# Fitting an antibody to an AsnC family protein

The surface this binder covers runs from a helix bearing acidic and aromatic side chains, through a short loop, to neighbouring strands and a small hydrophobic patch. It belongs to an AsnC family protein from Paracoccus, and the sequence may represent just one domain. The binder is an antibody Fv with a heavy and a light chain. Every structure and binding outcome here is computed rather than measured.

Target sequence: MRPVFVQFRCAPGKTYEVADAIYDREIVSELYSTSGDFDLLAKIYIPEDADVGHFLSEKLFDIPHISRTLTTMTFRAF

Starting design: VH: DVQLQESGPSLVKPSQTLSLTCSVTGDSIELKYWSWIRKFPGNRLEYMGYVLNPEDISYNPSLKSRISITRDTSKNQYYLDLNSVTTEDTATYYCANRQGFYWGQGTLVTVSA VL: DIVLTQSPATLSVTPGNSVSLSCRASQSVGFLLHWYQQKSHESPRLLIKAISKLLSGIPSRFSGSGSGTDFTLSINSVETEDFGMYFCQQGNLRSSTFGGGTKLEIK

A model of the two together, with the target as the first chain:
Amino acid sequence: MRPVFVQFRCAPGKTYEVADAIYDREIVSELYSTSGDFDLLAKIYIPEDADVGHFLSEKLFDIPHISRTLTTMTFRAF
Amino acid sequence: DVQLQESGPSLVKPSQTLSLTCSVTGDSIELKYWSWIRKFPGNRLEYMGYVLNPEDISYNPSLKSRISITRDTSKNQYYLDLNSVTTEDTATYYCANRQGFYWGQGTLVTVSA
Amino acid sequence: DIVLTQSPATLSVTPGNSVSLSCRASQSVGFLLHWYQQKSHESPRLLIKAISKLLSGIPSRFSGSGSGTDFTLSINSVETEDFGMYFCQQGNLRSSTFGGGTKLEIK
């Protein structure tokens, strides 16, 4: 498995509702509230052979009140 | 329907390793987070830690030097090893998913000479 | 370390009356504050997650409220099946702590 980082921009006043829904999905290693252009940051371990975009769409992106996502792939830990 | 069941010895001697198994049915353990919790005499609960894989494990700092949580996806089981036990480790041990939606029935482990 | 202090330690109530159980945190805990019930000889059962979200199958007489450091579990019109231990829990996905519990017993 490899880690992927997903940032979420939430609709105004909906950040905690989105965070709670992400929490319930049972696939998230870590979840943080953040400052800046995004409201949440999730660390997610994904199978090496999985299509990352499809995996995230099936598991997370159906959550209401998400206005944007930014997925950061990882290649090597240092 | 997800079910968890603890198994292992009910009596362990001081200084030995307490080893427990959680068997999971109704779901695969591979992509999910699984935890151990214990309840002491006097009804205090302690979160012990969780496992996904060797790179994503978390342990209660008070147990970090003595605890190991591992898994075997081919058996759909995960495990608790607690080293160097004392009578203060006497408790009912539960397996649960990390979010607390599903719990095993618990197993009482007594540590005594 | 965040300490959760539950009060009272024991609460005696006549069935049909309403009660409130307190959980106080040593510092602000955000929204990841949960409530469990544990009856004699049973495993803990998650009642309420994220302060106020009632789990499926939990009777509507249970409710949760609070913010910051002060949280409350309320039981409207206690039934005989409600007696047992109640625990609050806080934490992120990596670690958590439990309160010391409140025993709810028949008066």

Numbering runs sequentially along each chain rather than following an antibody scheme. Binder residues are marked heavy or light. Each round tests one replacement against the working design, the best so far, which changes only when a replacement is said to be kept.

## The helix, the central strand and the hydrophobic patch

Round 1. Light Gly30, in CDR-L1, makes no steady target contact. What is the predicted binding verdict on Gly30 to Met?

Result: Indifferent, with no real change. Methionine reaches target Tyr16, but this extra contact at the edge of the site seems to add little.

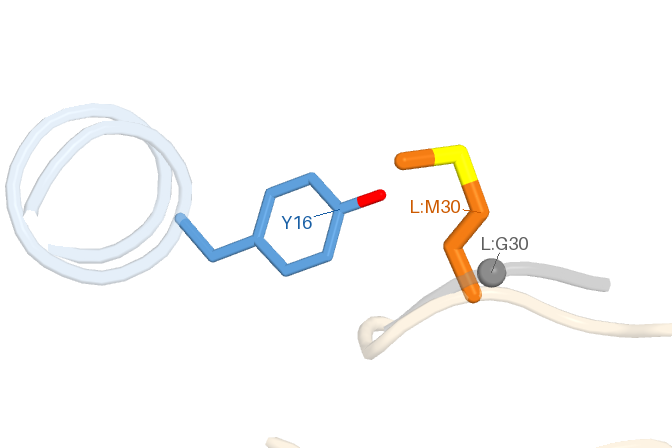
Light Gly30 to Met beside target Tyr16, with the old side chain in gray, the new one in orange and target residues in blue. Dashes in these pictures mark polar contacts in a single prediction; some don't hold up in repeat predictions, and the text doesn't count them.

Round 2. Heavy Arg98, in CDR-H3, hydrogen bonds to the backbone of target Val28 and Ser29. Is predicted binding stronger or weaker with Arg98 to Ser?

Result: Much weaker. The variant has no reliable modelled pose. Serine is probably too short to replace arginine's long reach to the target backbone.

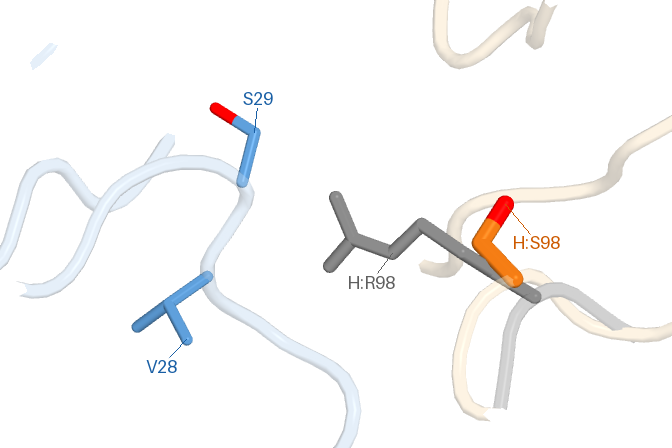
Heavy Arg98 to Ser, with target Val28 and Ser29.

Round 3. Heavy Leu31, in CDR-H1, rests against target Pro47. Does Leu31 to Val affect modelled binding?

Result: It seems to: binding improves, and the replacement is kept. Valine touches target Phe55 as well as Pro47, while heavy Asn97 and Phe101 gain contact with target Glu26 and Asp24, respectively. A side chain that branches close to the backbone may sit more snugly on this hydrophobic patch.

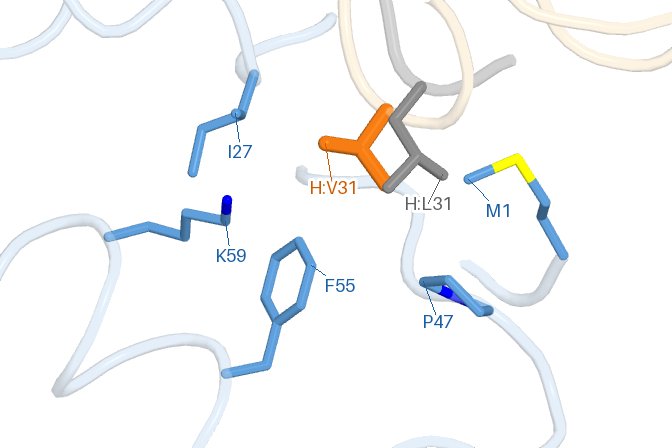
Heavy Leu31 to Val near target Ile27, Pro47 and Phe55.

## The heavy-chain loops

Round 4. Heavy Tyr50, in CDR-H2, has no steady contact with the target. With Tyr50 to Asp, would the binder be expected to hold on more firmly?

Result: No, about as firmly as before. Aspartate makes no steady contact either, so the aromatic ring appears dispensable.

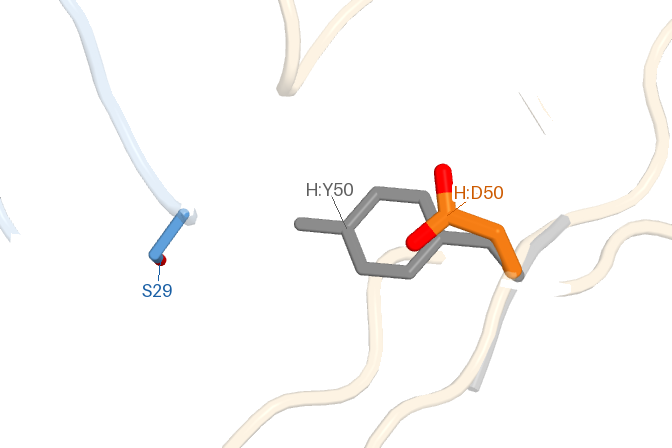
Heavy Tyr50 to Asp, with target Ser29.

Round 5. Heavy Asn97, in CDR-H3, lies against target Glu26 and hydrogen bonds to it. Is the Asn97 to His variant predicted to bind more strongly?

Result: No, it appears to bind far more weakly. Histidine retains both interactions, and heavy Phe101 also meets Glu26, so the contacts do not explain the drop. The larger ring may fit poorly at the base of the loop.

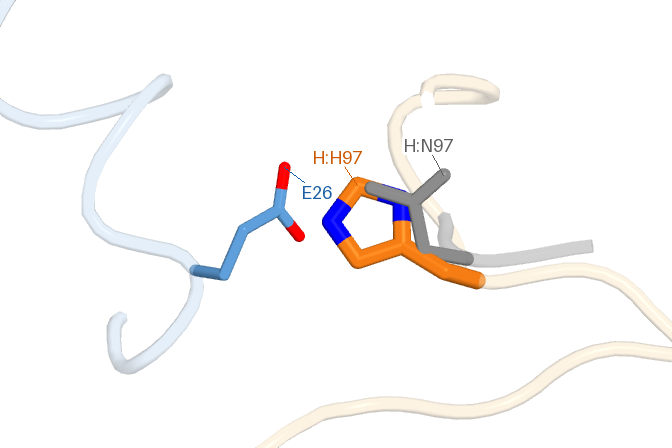
Heavy Asn97 to His beside target Glu26.

Round 6. Heavy Tyr33, in CDR-H1, lies along target Glu26, Ile27, Val28 and Ser29, hydrogen bonding to the Ser29 backbone. What is the computed verdict on Tyr33 to Trp?

Result: Unfavorable, with weaker binding. Tryptophan still covers Ile27 through Ser29 but loses Glu26 and the hydrogen bond. Neighbouring contacts shift: heavy Lys32 gains a salt bridge to target Glu26, for example, while heavy Val31 leaves target Phe55. The missing hydroxyl is a likely cause, perhaps compounded by extra bulk.

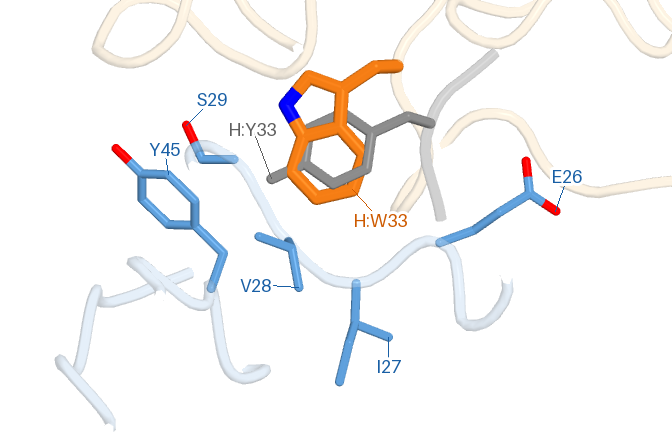
Heavy Tyr33 to Trp, with target Glu26 through Ser29 and Tyr45.

Round 7. Heavy Val31 sits on target Pro47 and Phe55. Which word fits predicted binding after Val31 to Ile, stronger or weaker?

Result: Neither; it is about equal. Isoleucine keeps both contacts and adds target Ile27. It shares valine's early branch, which suggests that shape matters more here than an extra carbon.

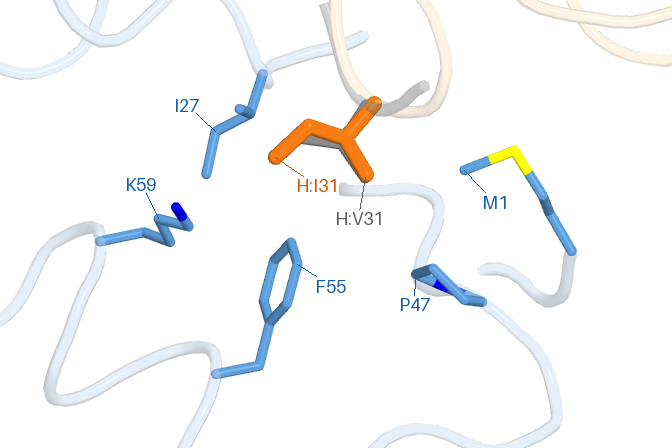
Heavy Val31 to Ile near target Ile27, Pro47 and Phe55.

Round 8. Heavy Tyr50 still has no steady target partner. Does Tyr50 to Gly affect predicted binding?

Result: It seems to: binding weakens. Glycine touches nothing steadily, and heavy Tyr33 loses its contacts with target Ile27 and Val28 and its hydrogen bond to Ser29. Since aspartate is tolerated, position 50 may simply need a side chain to support Tyr33 or restrain the backbone.

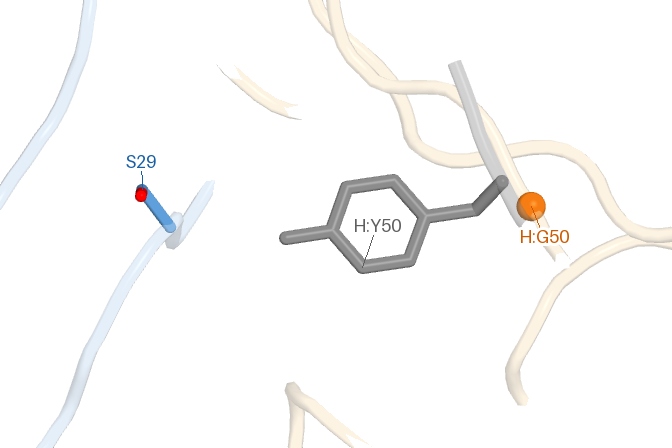
Heavy Tyr50 to Gly, with target Ser29.

Round 9. Heavy Asn97 touches and hydrogen bonds to target Glu26. Would Asn97 to Gly be expected to give a firmer hold?

Result: No, a far looser one. No dependable pose emerges. Glycine removes the hydrogen-bonding group and may make the loop too flexible. Together with histidine, it suggests that both size and polarity matter here.

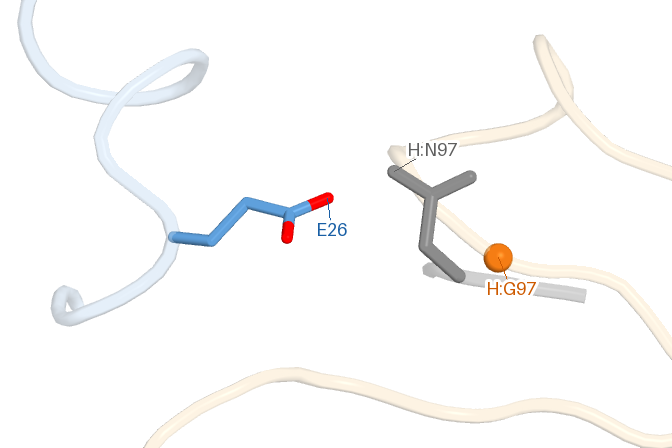
Heavy Asn97 to Gly beside target Glu26.

Round 10. Heavy Leu52, in CDR-H2, leans on target Met1 and Tyr45. Is the Leu52 to Asn variant predicted to bind more strongly?

Result: Yes, it appears to, and the replacement is kept. Asparagine only grazes those residues, while heavy Phe101 gains contact with target Glu26. The contacts offer no clear explanation, though a polar side chain may suit the loop better.

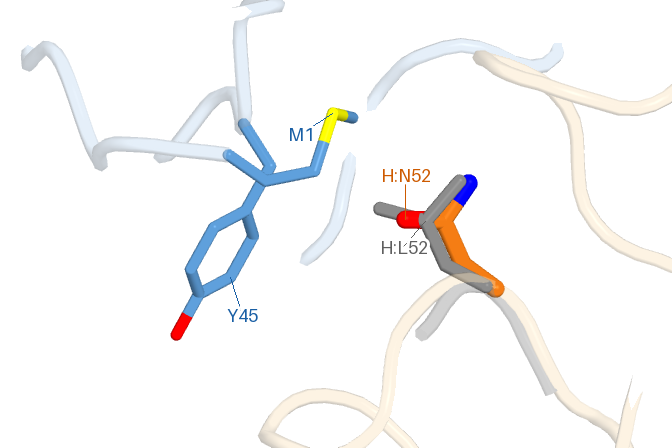
Heavy Leu52 to Asn near target Met1 and Tyr45.

## The acidic helix and neighbouring strands

Round 11. Light Lys49, a framework residue, forms salt bridges with target Asp20 and Asp24. What is the modelled verdict on Lys49 to Arg?

Result: Indifferent, with binding much the same. Arginine preserves both bridges, so either positive side chain seems to serve. Elsewhere, heavy Lys32 pairs with target Glu26 and light Phe31 leaves target Tyr23.

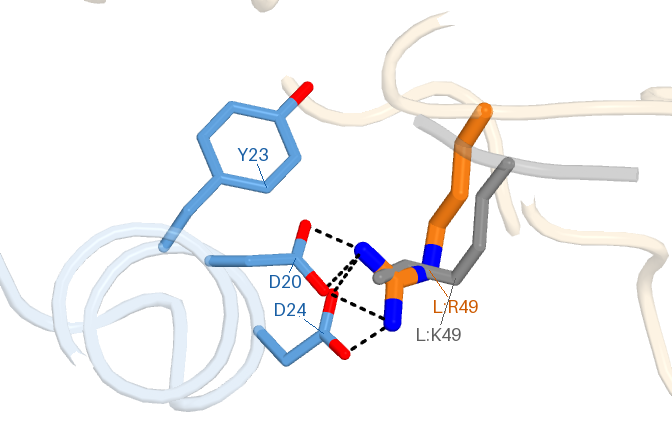
Light Lys49 to Arg, with target Asp20, Tyr23 and Asp24.

Round 12. Heavy Asp56, in CDR-H2, hydrogen bonds to target Ser29 and rests against Tyr45. Does Asp56 to Ser make predicted binding stronger or weaker?

Result: Much weaker. Serine makes no steady contact, and other losses include the hydrogen bond from heavy Tyr33 to the target Ser29 backbone. The short, neutral side chain probably cannot secure this part of the interface.

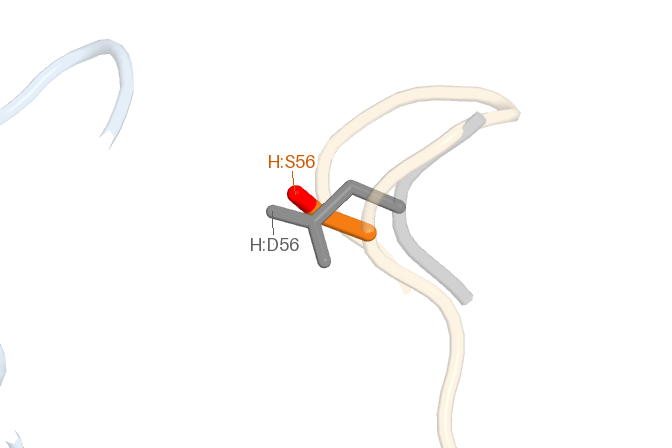
Heavy Asp56 to Ser, with the old binder laid onto the new pose and no target residue close enough to draw.

Round 13. Light Gly30 remains without a steady contact in the current working design. Does Gly30 to Met affect computed binding in this setting?

Result: It doesn't appear to. Methionine again reaches target Tyr16 without a clear benefit, echoing round 1.

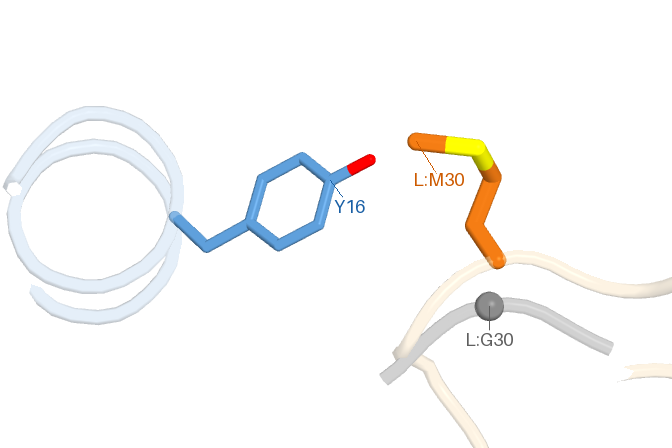
Light Gly30 to Met beside target Tyr16.

Round 14. Light Ala50, in CDR-L2, just brushes target Asp20. With Ala50 to Asp, would the binder be expected to grip more firmly?

Result: No, far less firmly. The variant cannot be placed with confidence. A new carboxylate beside Asp20 probably brings charge repulsion and crowding.

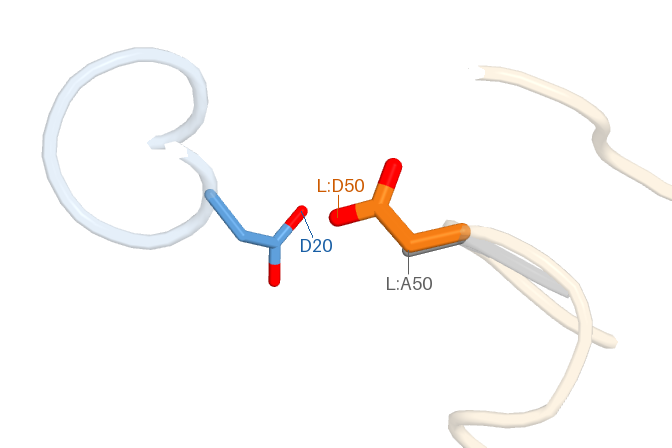
Light Ala50 to Asp near target Asp20, with the variant laid onto the earlier design's pose.

Round 15. Light Lys49 pairs with target Asp20 and Asp24. Is the Lys49 to Val variant predicted to bind more strongly?

Result: No, it appears to bind far more weakly. Valine loses both salt bridges and scarcely reaches Asp20, while heavy Gln99 trades its hydrogen bond to target Tyr23 for one to Glu26. Given arginine's result, a long, positive side chain is the likely requirement.

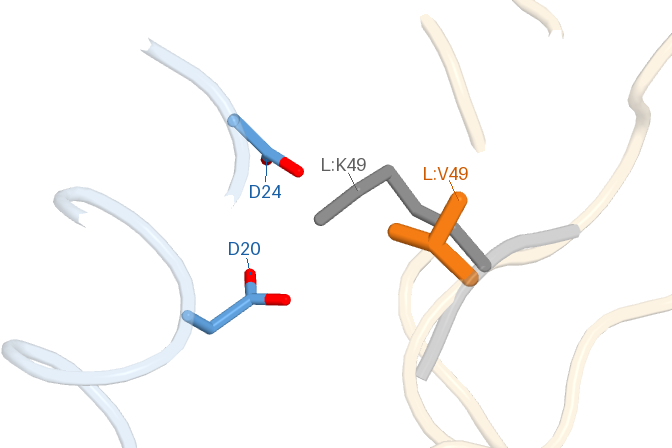
Light Lys49 to Val, with target Asp20 and Asp24.

## Around target Ser29 and the third light-chain loop

Round 16. Heavy Tyr33 covers target Ile27 through Ser29 and hydrogen bonds to the Ser29 backbone. What is the predicted verdict on Tyr33 to Phe?

Result: Unfavorable, with weaker binding. Phenylalanine covers the same stretch plus Glu26 but cannot form the hydrogen bond. Heavy Val31 also leaves target Ile27, and light Phe31 leaves target Tyr23. Both substitute rings lack tyrosine's hydroxyl, which points to that group as important.

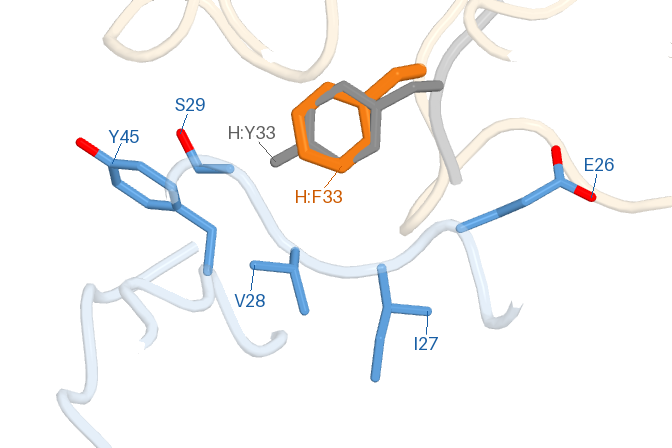
Heavy Tyr33 to Phe, with target Glu26 through Ser29 and Tyr45.

Round 17. Heavy Asp56 hydrogen bonds to target Ser29 and touches Tyr45. Is computed binding stronger or weaker with Asp56 to Asn?

Result: Much weaker. Asparagine keeps both interactions, and only heavy Glu55's contact with target Tyr45 disappears, which hardly explains so large a drop. Serine and asparagine are both neutral, so the negative charge may be what matters.

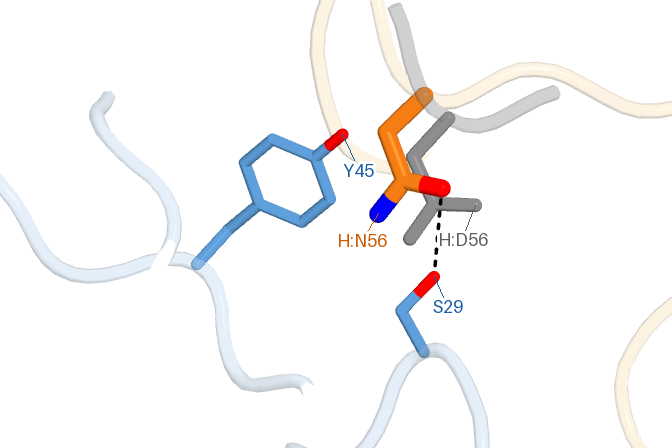
Heavy Asp56 to Asn near target Ser29 and Tyr45.

Round 18. Light Gly91, in CDR-L3, has no steady target contact. Does Gly91 to Ala affect predicted binding?

Result: It seems to: binding improves, and the replacement is kept. Alanine makes no steady contact either. Heavy Gln99 loses its hydrogen bond to target Tyr23 and light Leu93 leaves target Val28, so contacts do not explain the gain. The methyl group may stiffen the loop.

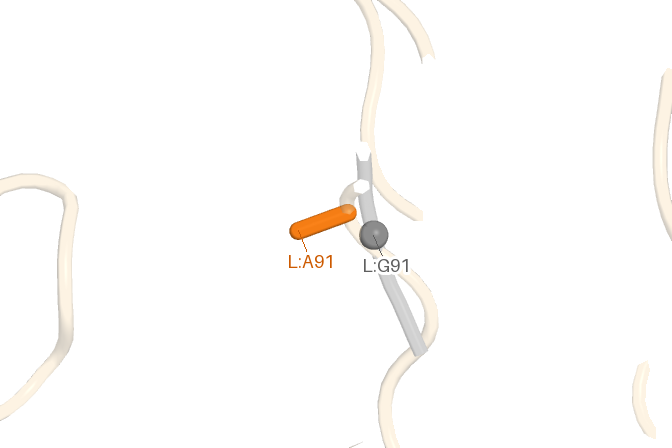
Light Gly91 to Ala, with no target residue close enough to draw.

## What this target wants

The best design carries heavy Leu31 to Val, heavy Leu52 to Asn and light Gly91 to Ala. It is predicted to bind far better than the starting design, with a confidently modelled interface.

Final design: VH: DVQLQESGPSLVKPSQTLSLTCSVTGDSIEVKYWSWIRKFPGNRLEYMGYVNNPEDISYNPSLKSRISITRDTSKNQYYLDLNSVTTEDTATYYCANRQGFYWGQGTLVTVSA VL: DIVLTQSPATLSVTPGNSVSLSCRASQSVGFLLHWYQQKSHESPRLLIKAISKLLSGIPSRFSGSGSGTDFTLSINSVETEDFGMYFCQQANLRSSTFGGGTKLEIK

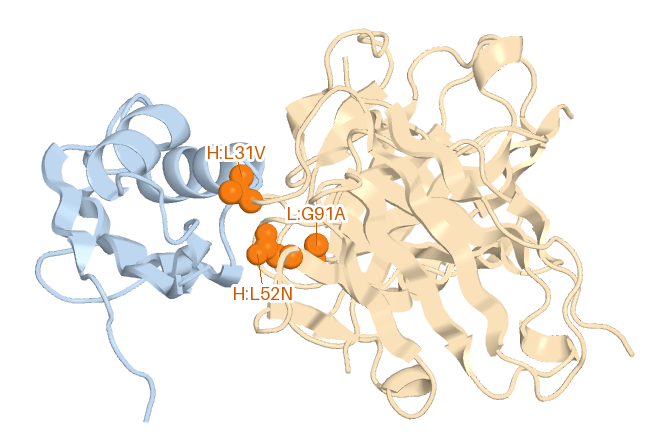
The final complex, with the target in pale blue, the binder in pale orange and side chains that differ from the start as orange spheres.

Along target Glu26 through Ser29, the predictions favor precise polar partners: asparagine at heavy 97 for Glu26, arginine at heavy 98 for the Val28 backbone, tyrosine at heavy 33 for the Ser29 backbone and aspartate at heavy 56 for Ser29 itself. Even close chemical relatives fare worse at heavy 33 and 56.

Opposite target Asp20 and Asp24, they favor lysine or arginine at light 49. On target Pro47 and Phe55, they favor valine or isoleucine at heavy 31, with asparagine preferred to leucine at heavy 52 and alanine to glycine at light 91. Light Phe31 and Leu32 on target Tyr23, light Lys53 on Asp20 and light Arg94 on Glu30 also contribute contacts, but remain untested.

The predictions argue against an acid at light 50, glycine at heavy 50 and removing the charge at light 49 or heavy 56. They give no reason to add a side chain merely to reach target Tyr16.